Mutating a helical minibinder against an archaeal VapC

The target was the tRNA(fMet)-specific endonuclease VapC, from Archaea: MIRMVEVLVDTSFIIAMANIPIKGMDRLEVKLGRVEFLIPDVVVKELERIAIDAGVKRAREARAALQLIYDARFRSKARMIDITKVSDTEGKSAKEGKVGSKVDDLIVGYAESAGCYVATLDREMIRRLRGRCAGIITLQDDTLTIA

The starting design was a minibinder of 94 residues: MKKKKLSKKSLEEELKLASKLLKIAKKIAKEGASDEVMYEFYKALADNHSEFTKEAMKLLVKLKEGKLSPEEFKKKLEEAVKKYEKEIKKAAKQ

This is the structural model for those sequences.
Amino acid sequence: MIRMVEVLVDTSFIIAMANIPIKGMDRLEVKLGRVEFLIPDVVVKELERIAIDAGVKRAREARAALQLIYDARFRSKARMIDITKVSDTEGKSAKEGKVGSKVDDLIVGYAESAGCYVATLDREMIRRLRGRCAGIITLQDDTLTIA
Amino acid sequence: MKKKKLSKKSLEEELKLASKLLKIAKKIAKEGASDEVMYEFYKALADNHSEFTKEAMKLLVKLKEGKLSPEEFKKKLEEAVKKYEKEIKKAAKQ
Repeated sequence: MIRMVEVLVDTSFIIAMANIPIKGMDRLEVKLGRVEFLIPDVVVKELERIAIDAGVKRAREARAALQLIYDARFRSKARMIDITKVSDTEGKSAKEGKVGSKVDDLIVGYAESAGCYVATLDREMIRRLRGRCAGIITLQDDTLTIA
Repeated sequence: MKKKKLSKKSLEEELKLASKLLKIAKKIAKEGASDEVMYEFYKALADNHSEFTKEAMKLLVKLKEGKLSPEEFKKKLEEAVKKYEKEIKKAAKQ
């Protein structure tokens, strides 16, 4: 029996995948099964904003992530998804325009509803997700771990 | 210690980028924005950090949002490339 697991990624994680030689994927898949990465459209839009508006180093890192997202070898084990179902809403935050908390809310809501794993480097996201999704994947230095 | 000048090699690299992006725009107009074409686009821009890179990214975002058709995207990118080529050639003449 081949066990398949879906792993929703946030911006922090996909940037790391593109810019760090990450270790531990084989061990992770032994524990969890074959991994399929789910890339939210809102994360792609955030990467595009960073690539346009950020400083040179951060913009380069975002472009590397965008290049990875469209790489055929990566896409053989990943797909883009719309975690809002209808992405044409204005998306205005009710709380003073905090865009990052809106994306985080969408990720948590989707993971809780779908019961998938979430991959993130953000300590606040890890605390928020505990007990609300299938599990949390993060990095300890350059090695994939289950938080 | 080096003096900063726009070299002949740097000019050639910038013109190669412009040419590559025009080829990608033609593919988008003909076939749409497939994963392969998007990969080529971001690969071409990976090491370029100019105002032209930002403009090219903004046009791509508009295409993905449906605010530009593939033909409109191609036309606007061609216009941006022509402007950029004039700017780098002028800078090279000093």

The site was a mostly helical surface of VapC, contacted by the binder's second and third helices and the loop between them. Helix 2 laid Met38, Tyr39, Tyr42 and Lys43 over a patch formed by the target's Leu66, Gln67, Tyr70 and Asp71, and its Asp35 made a salt bridge with target Arg75. In the middle, target Arg63 hydrogen-bonded to the binder's His49 and to its backbone at Leu45 and Asn48. Helix 3 packed against target Glu48 and Ile52, with binder Lys64 pairing with the glutamate.

Nothing was measured at the bench: the structures and all effects on binding are a model's predictions. Each trial was made on, and compared with, the best design so far, called the baseline. Mutations always refer to the binder.

Trial 1. Tyr39Phe with Leu45Tyr was predicted to be severely damaging. Phe39 packed on the target's Gln67, Tyr70 and Asp71 just as the tyrosine had, though with no hydroxyl to offer these polar neighbors. Tyr45 leaned on target Arg63, but the backbone hydrogen bond from that position disappeared, as did the packing of binder Thr53 on the same arginine. The larger ring may have disturbed the arginine's seat, although the two mutations could not be judged separately.

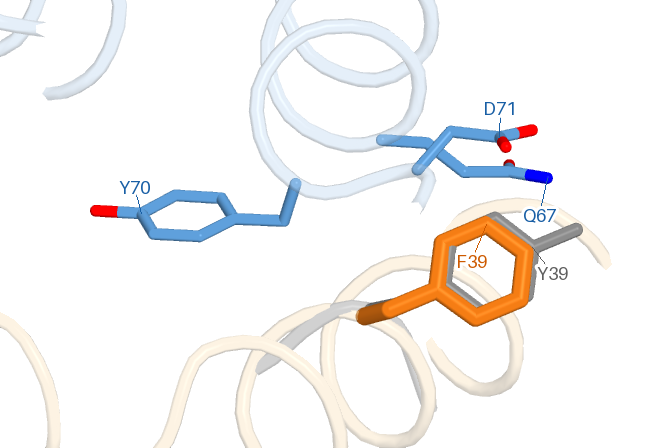
Tyr39Phe beside target Gln67, Tyr70 and Asp71, with the old side chain in gray, the new one in orange and target residues in blue. Here and below, any dashes link polar atoms that lie close in one sampled model; the text goes by what most predictions agree on, which may be fewer bonds.

Trial 2. With Asp35Tyr, His49Tyr and Thr53Gln, computed binding went down. Tyr35 packed on target Tyr70, Arg75 and Met80 but could not form the aspartate's salt bridge, and binder Glu36 paired with Arg75 instead. Tyr49 stayed on target Val56 without the histidine's hydrogen bond to Arg63. Gln53 hardly reached that arginine, and the backbone bond from binder Leu45 went too. The extra packing at one edge apparently did not pay for a looser hold on the center.

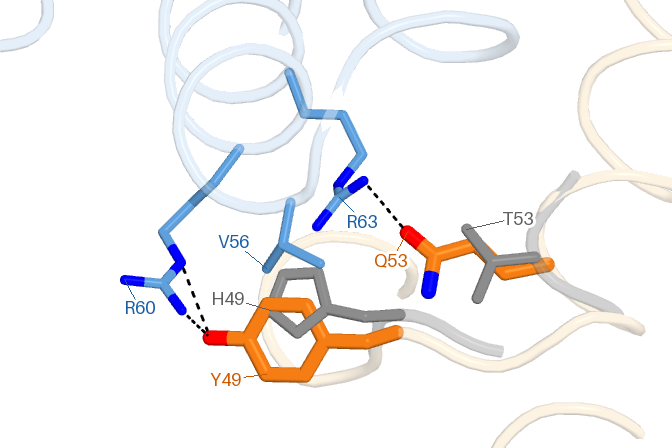
His49Tyr and Thr53Gln with target Val56, Arg60 and Arg63.

Trial 3. The combination of Lys43Arg, Leu45Phe and Lys64Phe ranked lower than the baseline. Arg43 packed on target Gln67 as the lysine had, while Phe45 only brushed target Arg63 and lost the backbone bond. Binder Lys64 had made a salt bridge with target Glu48 and a hydrogen bond to target Tyr70, neither of which a phenyl ring can supply. These losses probably outweighed the gains, which included a hydrogen bond from binder Tyr39 to target Gln67.

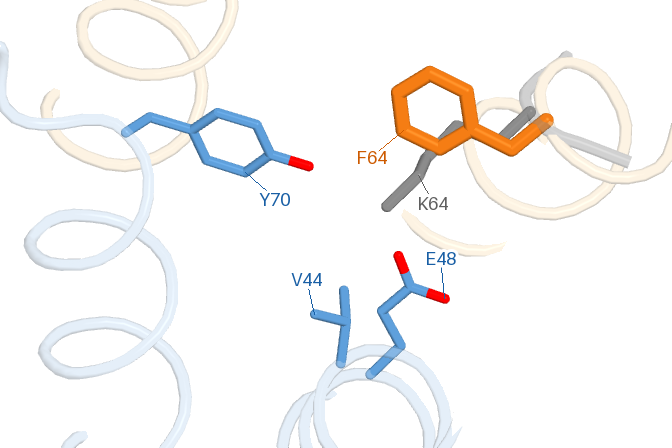
Lys64Phe with target Val44, Glu48 and Tyr70.

Trial 4. Predicted affinity was much lower after Met38Gly, Tyr39Ala and Leu45Ala. Gly38 had no side chain to put on target Tyr70, and Ala39 only grazed target Gln67 and Tyr70, where the tyrosine had covered both along with Asp71. Ala45 kept the backbone bond to target Arg63, which needs no particular side chain. Stripping so much surface from helix 2 was the likely cost, and a glycine may also have weakened the helix itself.

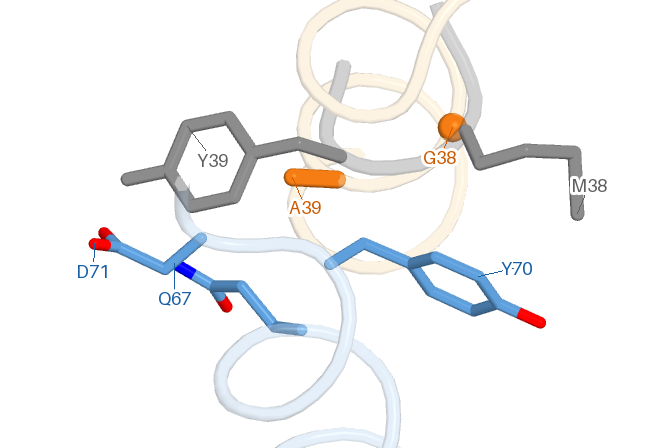
Tyr39Ala and Met38Gly with target Gln67, Tyr70 and Asp71.

Trial 5. A variant carrying Tyr39Leu, Lys43Tyr and Lys54Trp ranked far lower. The model could not place it on the target with any confidence, so there were no new contacts to read. In the baseline, Tyr39 and Lys43 had both rested on target Gln67, while Lys54 had only skimmed target Ile52. Reshaping two neighbors on one face of helix 2 might have spoiled the fit, but the tryptophan could equally have been responsible.

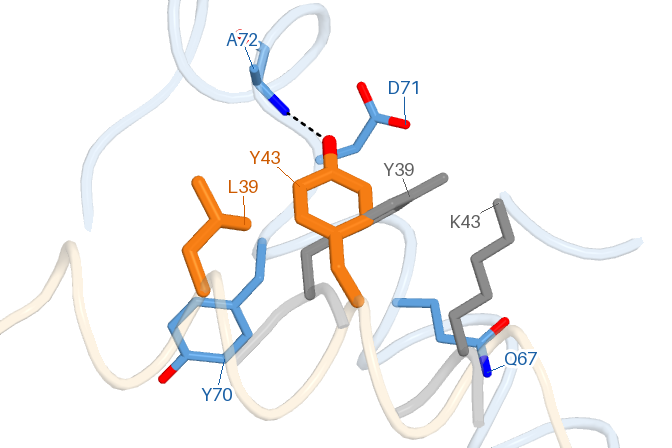
Tyr39Leu and Lys43Tyr with target Gln67, Tyr70, Asp71 and Ala72.

Trial 6. Lys43His together with Leu45Tyr gave a design predicted to bind far more weakly. His43 kept the packing on target Gln67 and added a hydrogen bond to it, and Tyr45 this time preserved the backbone bond to target Arg63. The contacts therefore did not explain the drop. Tyr45 had now appeared in two heavy losses, which cast suspicion on it without isolating it.

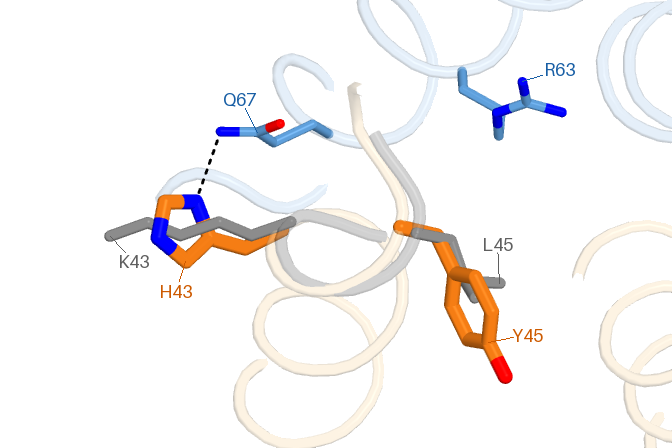
Lys43His and Leu45Tyr with target Arg63 and Gln67.

Trial 7. The pair Tyr39Gln and Leu45Glu was predicted to be damaging. Gln39 still touched target Tyr70 and Asp71 but no longer packed on Gln67. Glu45 traded the backbone bond for a salt bridge with target Arg63, and binder Thr53 came off that arginine. Complementary charge was thus not enough to carry the pair, perhaps because an exposed salt bridge gains little over solvation by water.

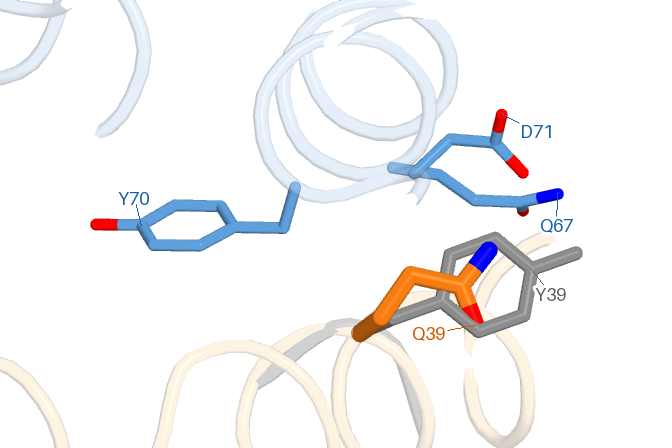
Tyr39Gln with target Gln67, Tyr70 and Asp71.

Trial 8. On introducing Tyr42Ile and Lys54Arg, computed binding went up. Ile42 packed on the same target residues as the tyrosine, Leu66, Gln67 and Tyr70, with a more compact, wholly nonpolar side chain. Where Lys54 had scarcely met target Ile52, Arg54 hydrogen-bonded to the backbone of target Ile52 and Ala54, a natural use of a long guanidinium-tipped side chain among carbonyl oxygens. Binder Met57 also moved from target Glu48 and Ile52 onto Arg63, and the backbone bond from binder Leu45 was lost. Either mutation could have supplied the gain, and both were carried into the new baseline.

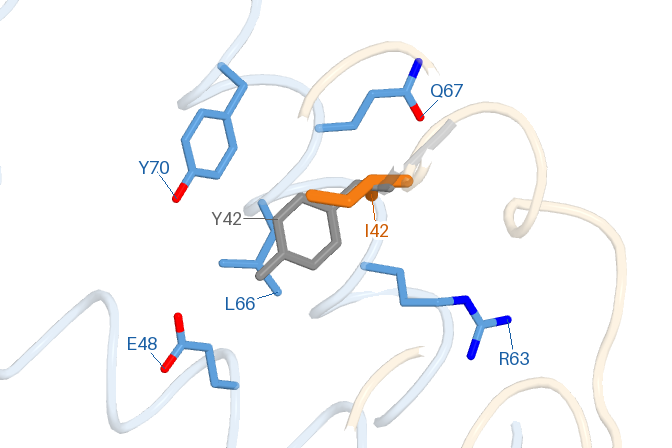
Tyr42Ile with target Glu48, Arg63, Leu66, Gln67 and Tyr70.

Trial 9. Lys43Met and Arg54Glu brought predicted affinity sharply lower. Met43 still packed on target Gln67, but Glu54 made only glancing contact with target Ile52. A carboxylate cannot donate hydrogen bonds to backbone carbonyls, so losing the arginine's bonds was a plausible cause. Binder His49 also left target Arg60, and binder Thr53 left target Arg63. The pair removed two positive charges and added a negative one, which may have mattered as well.

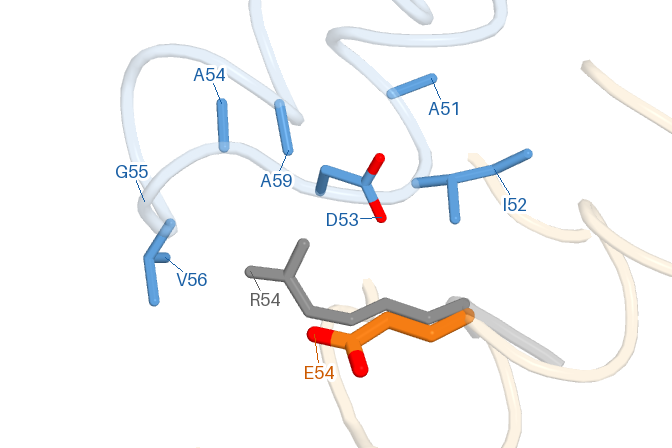
Arg54Glu beside the target stretch from Ala51 to Val56, and Ala59.

Trial 10. The triple mutant Asp35Val, Asn48Val and Lys64Gln ranked well below the baseline. Val35 packed on target Tyr70 and Arg75 without pairing with the arginine's charge, and Gln64 hydrogen-bonded to target Tyr70 in place of the lysine's salt bridge with target Glu48. Val48 retained the loop's backbone bond to target Arg63. Giving up two salt bridges at once probably hurt, though a branched valine might also have strained the loop.

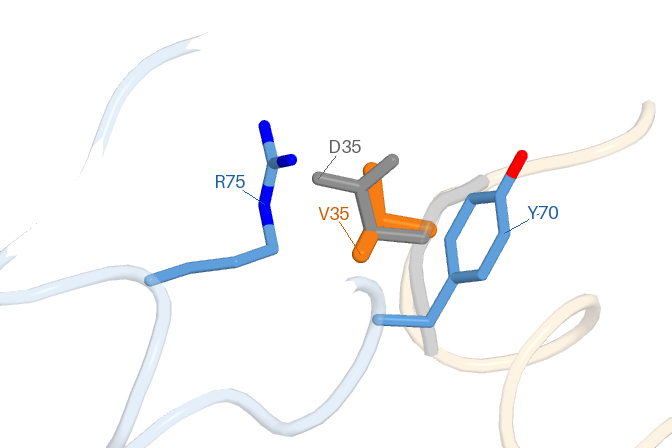
Asp35Val with target Tyr70 and Arg75.

Trial 11. Ile42Gln, Leu45Thr and Thr53Lys were together predicted to be highly damaging. No reliable placement on the target emerged, so any explanation rested on the old contacts. Gln42 put an amide where isoleucine had packed on target Leu66, Gln67 and Tyr70, and Lys53 put a positive charge where threonine had lain against target Arg63. Either could have been unfavorable, as could replacing the helix-friendly Leu45 with threonine.

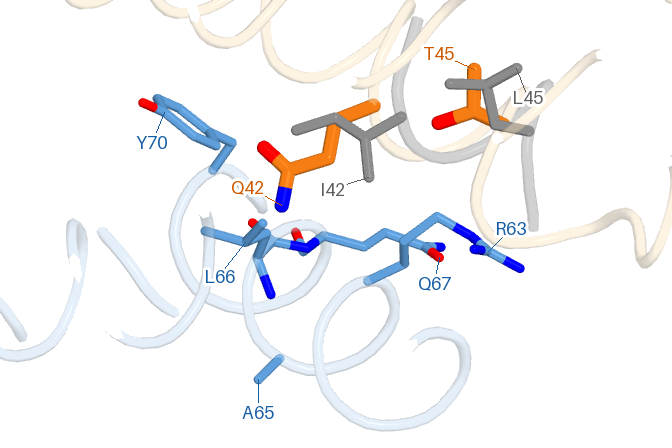
Ile42Gln and Leu45Thr, with the variant laid onto the earlier design's pose, near target Arg63, Leu66, Gln67 and Tyr70.

Trial 12. Computed binding went down steeply with Asn48Phe and Glu65Phe. Phe48 kept the backbone bond to target Arg63, but binder Thr53 and Met57 both stopped packing on that residue. Binder Glu65 had formed a salt bridge with target Lys45 while sitting close to the like charge of target Glu48. Phe65 packed on both, removing attraction and repulsion alike. A greasy ring may have suited this charged pair poorly, or the other ring may have upset the loop.

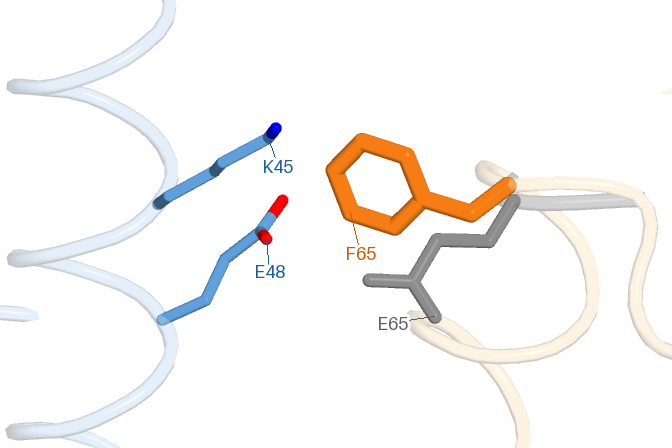
Glu65Phe with target Lys45 and Glu48.

Trial 13. The design with Tyr39Phe, Val61Ile and Lys64Met was predicted to bind much more weakly. Phe39 again matched the tyrosine's packing, and Ile61 reached target Ile52 as well as Glu48. Met64 lay on target Glu48 and Tyr70 without a salt bridge, and binder Arg54 lost its bond to the backbone of target Ala54. Added nonpolar contact seemed a poor exchange for polar groups here. Both trials containing Phe39 had fared very badly, hinting that the hydroxyl mattered.

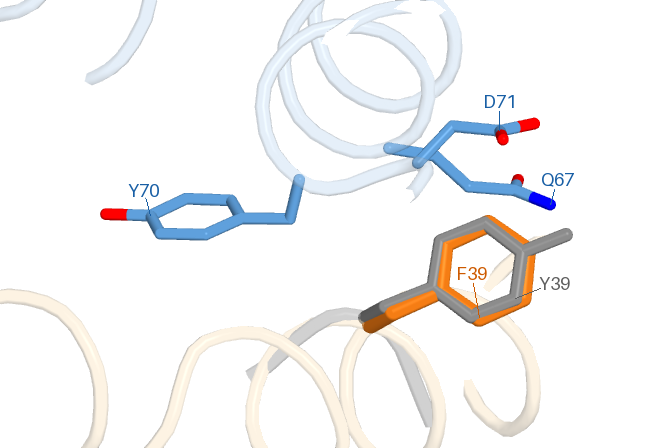
Tyr39Phe with target Gln67, Tyr70 and Asp71.

Trial 14. His49Gln with Glu65Ile was predicted to be tolerated, ranking about level with the baseline. Gln49 preserved the histidine's hydrogen bond to target Arg63 and its packing on target Val56 and Arg60, and added Ala59. Ile65 made no lasting contact, giving up both the salt bridge with target Lys45 and the repulsion from target Glu48, which may have roughly cancelled. Losing that bridge was therefore unlikely to be the whole explanation for trial 12. The baseline was kept.

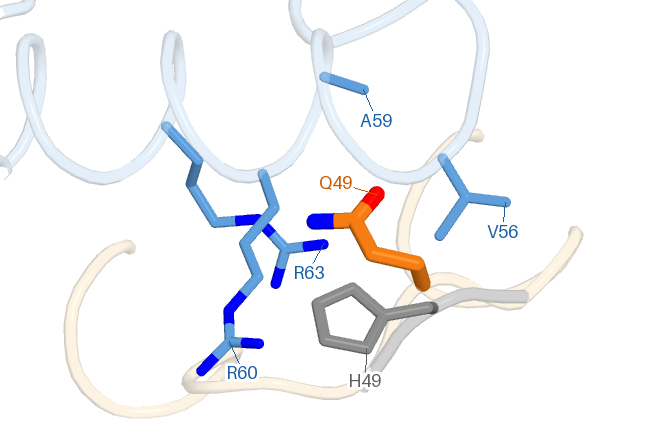
His49Gln with target Val56, Ala59, Arg60 and Arg63.

Trial 15. The set Ala29Ser, Thr53Val and Glu65Asp was predicted to be advantageous. Position 29, in helix 1, had no persistent target contact before or after. Val53 packed on target Arg63 as threonine had, with a methyl replacing the hydroxyl, which may have better suited the arginine's aliphatic stem. The shorter Asp65 kept the salt bridge with target Lys45 and remained near target Glu48. Binder His49 actually lost its hydrogen bond to Arg63, and binder Lys64 came near the like charge of Lys45, so the contacts offered no clear reason for the gain. All three mutations entered the baseline.

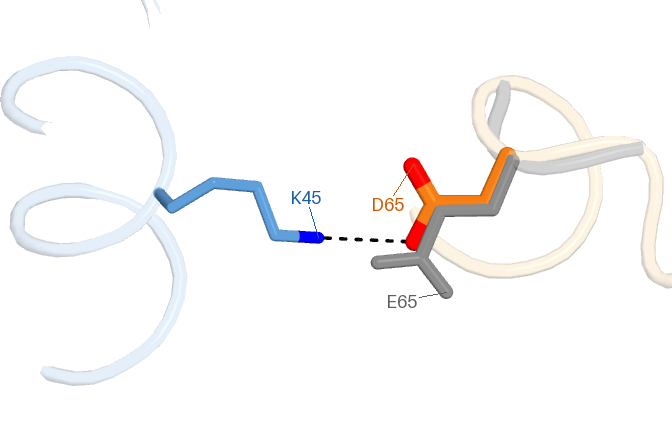
Glu65Asp with target Lys45.

Trial 16. After Asp47Leu and Arg54Phe, predicted affinity was lower. Asp47, in the loop, had only just reached target Arg63, and Leu47 held no contact at all. Phe54 spread across target Ala51, Ile52, Val56 and Ala59, a reasonable nonpolar patch, but could not make the arginine's hydrogen bonds to the target backbone. The backbone bond from binder Ala46 to Arg63 also vanished. As in trial 9, the result was consistent with position 54 being better served by a hydrogen-bond donor.

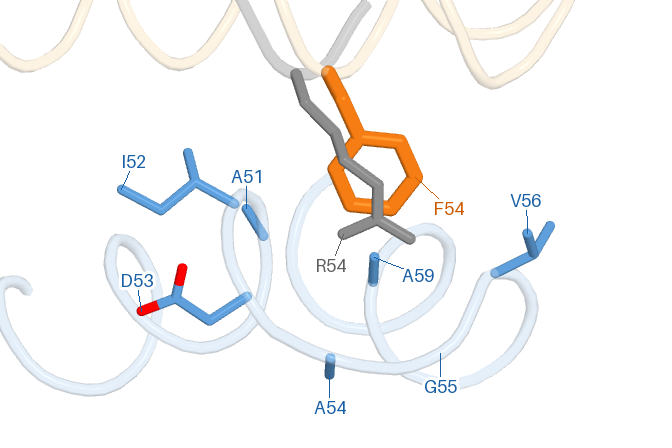
Arg54Phe with target Ala51, Ile52, Ala54, Val56 and Ala59.

Trial 17. Leu6Phe, Lys16Ala and Asn48His left computed binding essentially unchanged. Positions 6 and 16 did not engage the target in either form. His48 made a backbone hydrogen bond to target Arg63, which Asn48 had only brushed in this baseline. Valine and phenylalanine had made that bond too, in variants that ranked far lower, so it said little about the outcome. None of these mutations was kept.

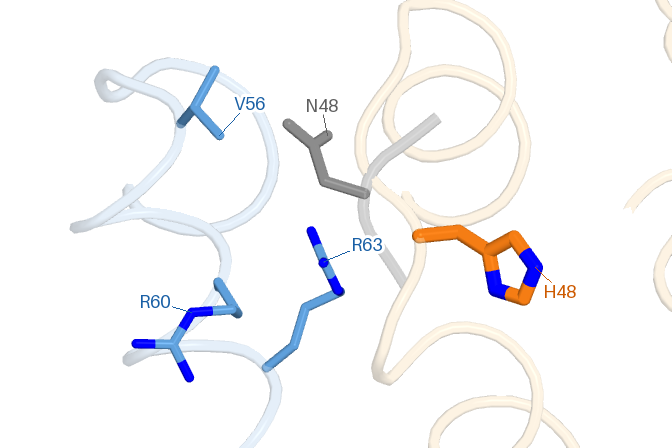
Asn48His with target Val56, Arg60 and Arg63.

Trial 18. With Ile42Val and Leu45Lys, the design ranked far lower. Val42, one carbon shorter, held target Leu66 and Gln67 but no longer reached Tyr70. Leu45 had packed on target Arg63 in this baseline, whereas Lys45 of the binder made no stable contact, perhaps repelled by the arginine. Each mutation removed a packing contact, and either or both could have caused the fall.

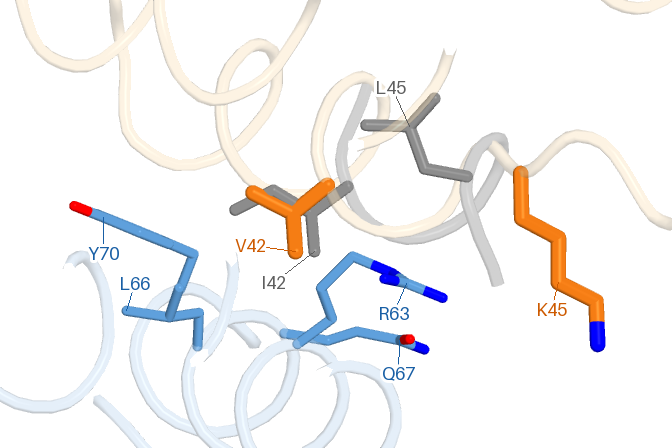
Ile42Val and Leu45Lys with target Arg63, Leu66, Gln67 and Tyr70.

The best design overall came from trial 15 and carried Ala29Ser, Tyr42Ile, Thr53Val, Lys54Arg and Glu65Asp. It ranked higher than the starting design, and its interface was predicted with confidence.

Its sequence was: MKKKKLSKKSLEEELKLASKLLKIAKKISKEGASDEVMYEFIKALADNHSEFVREAMKLLVKLKDGKLSPEEFKKKLEEAVKKYEKEIKKAAKQ

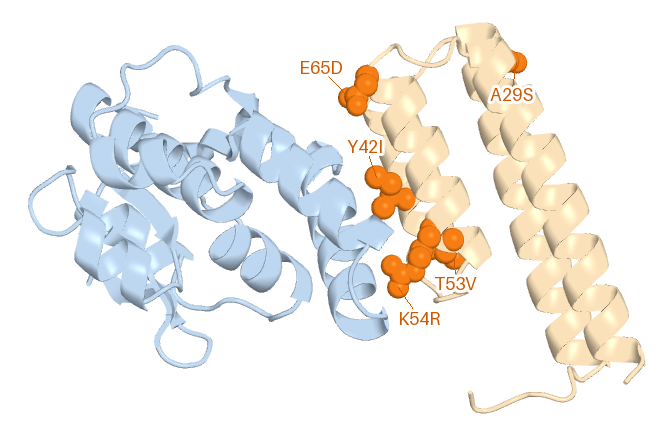
The whole final complex, with the target in pale blue, the binder in pale orange and side chains that differ from the start as orange spheres.

Because mutations always came in groups, what this target wants has to be inferred from the pattern. Over target Leu66, Gln67 and Tyr70, the predictions favored a well-filled face on binder helix 2: Met38, Tyr39 with its hydroxyl, Ile42 and Lys43. Variants with a shorter or more polar residue replacing Ile42, or any replacement tried at 39 or 43, ranked lower. Around target Arg63 they favored moderate-sized nonpolar side chains, the binder's Leu45, Val53 and Met57, with a backbone hydrogen bond from Ala46. Every variant that replaced Leu45 lost ground, whether the substitute was aromatic, small or charged.

Elsewhere the predictions favored specific polar partners: binder Arg54 for the backbone of target Ile52 and Ala54, binder Lys64 for target Glu48, and binder Asp35 for target Arg75. Binder Asp65 paired with target Lys45, although that position seemed more forgiving, as did the loop when offered polar replacements such as His48 or Gln49. The moves to avoid, on these predictions, were hollowing out helix 2, putting a positive charge beside target Arg63, and trading the polar partners for bulky nonpolar side chains merely because they touch more of the target.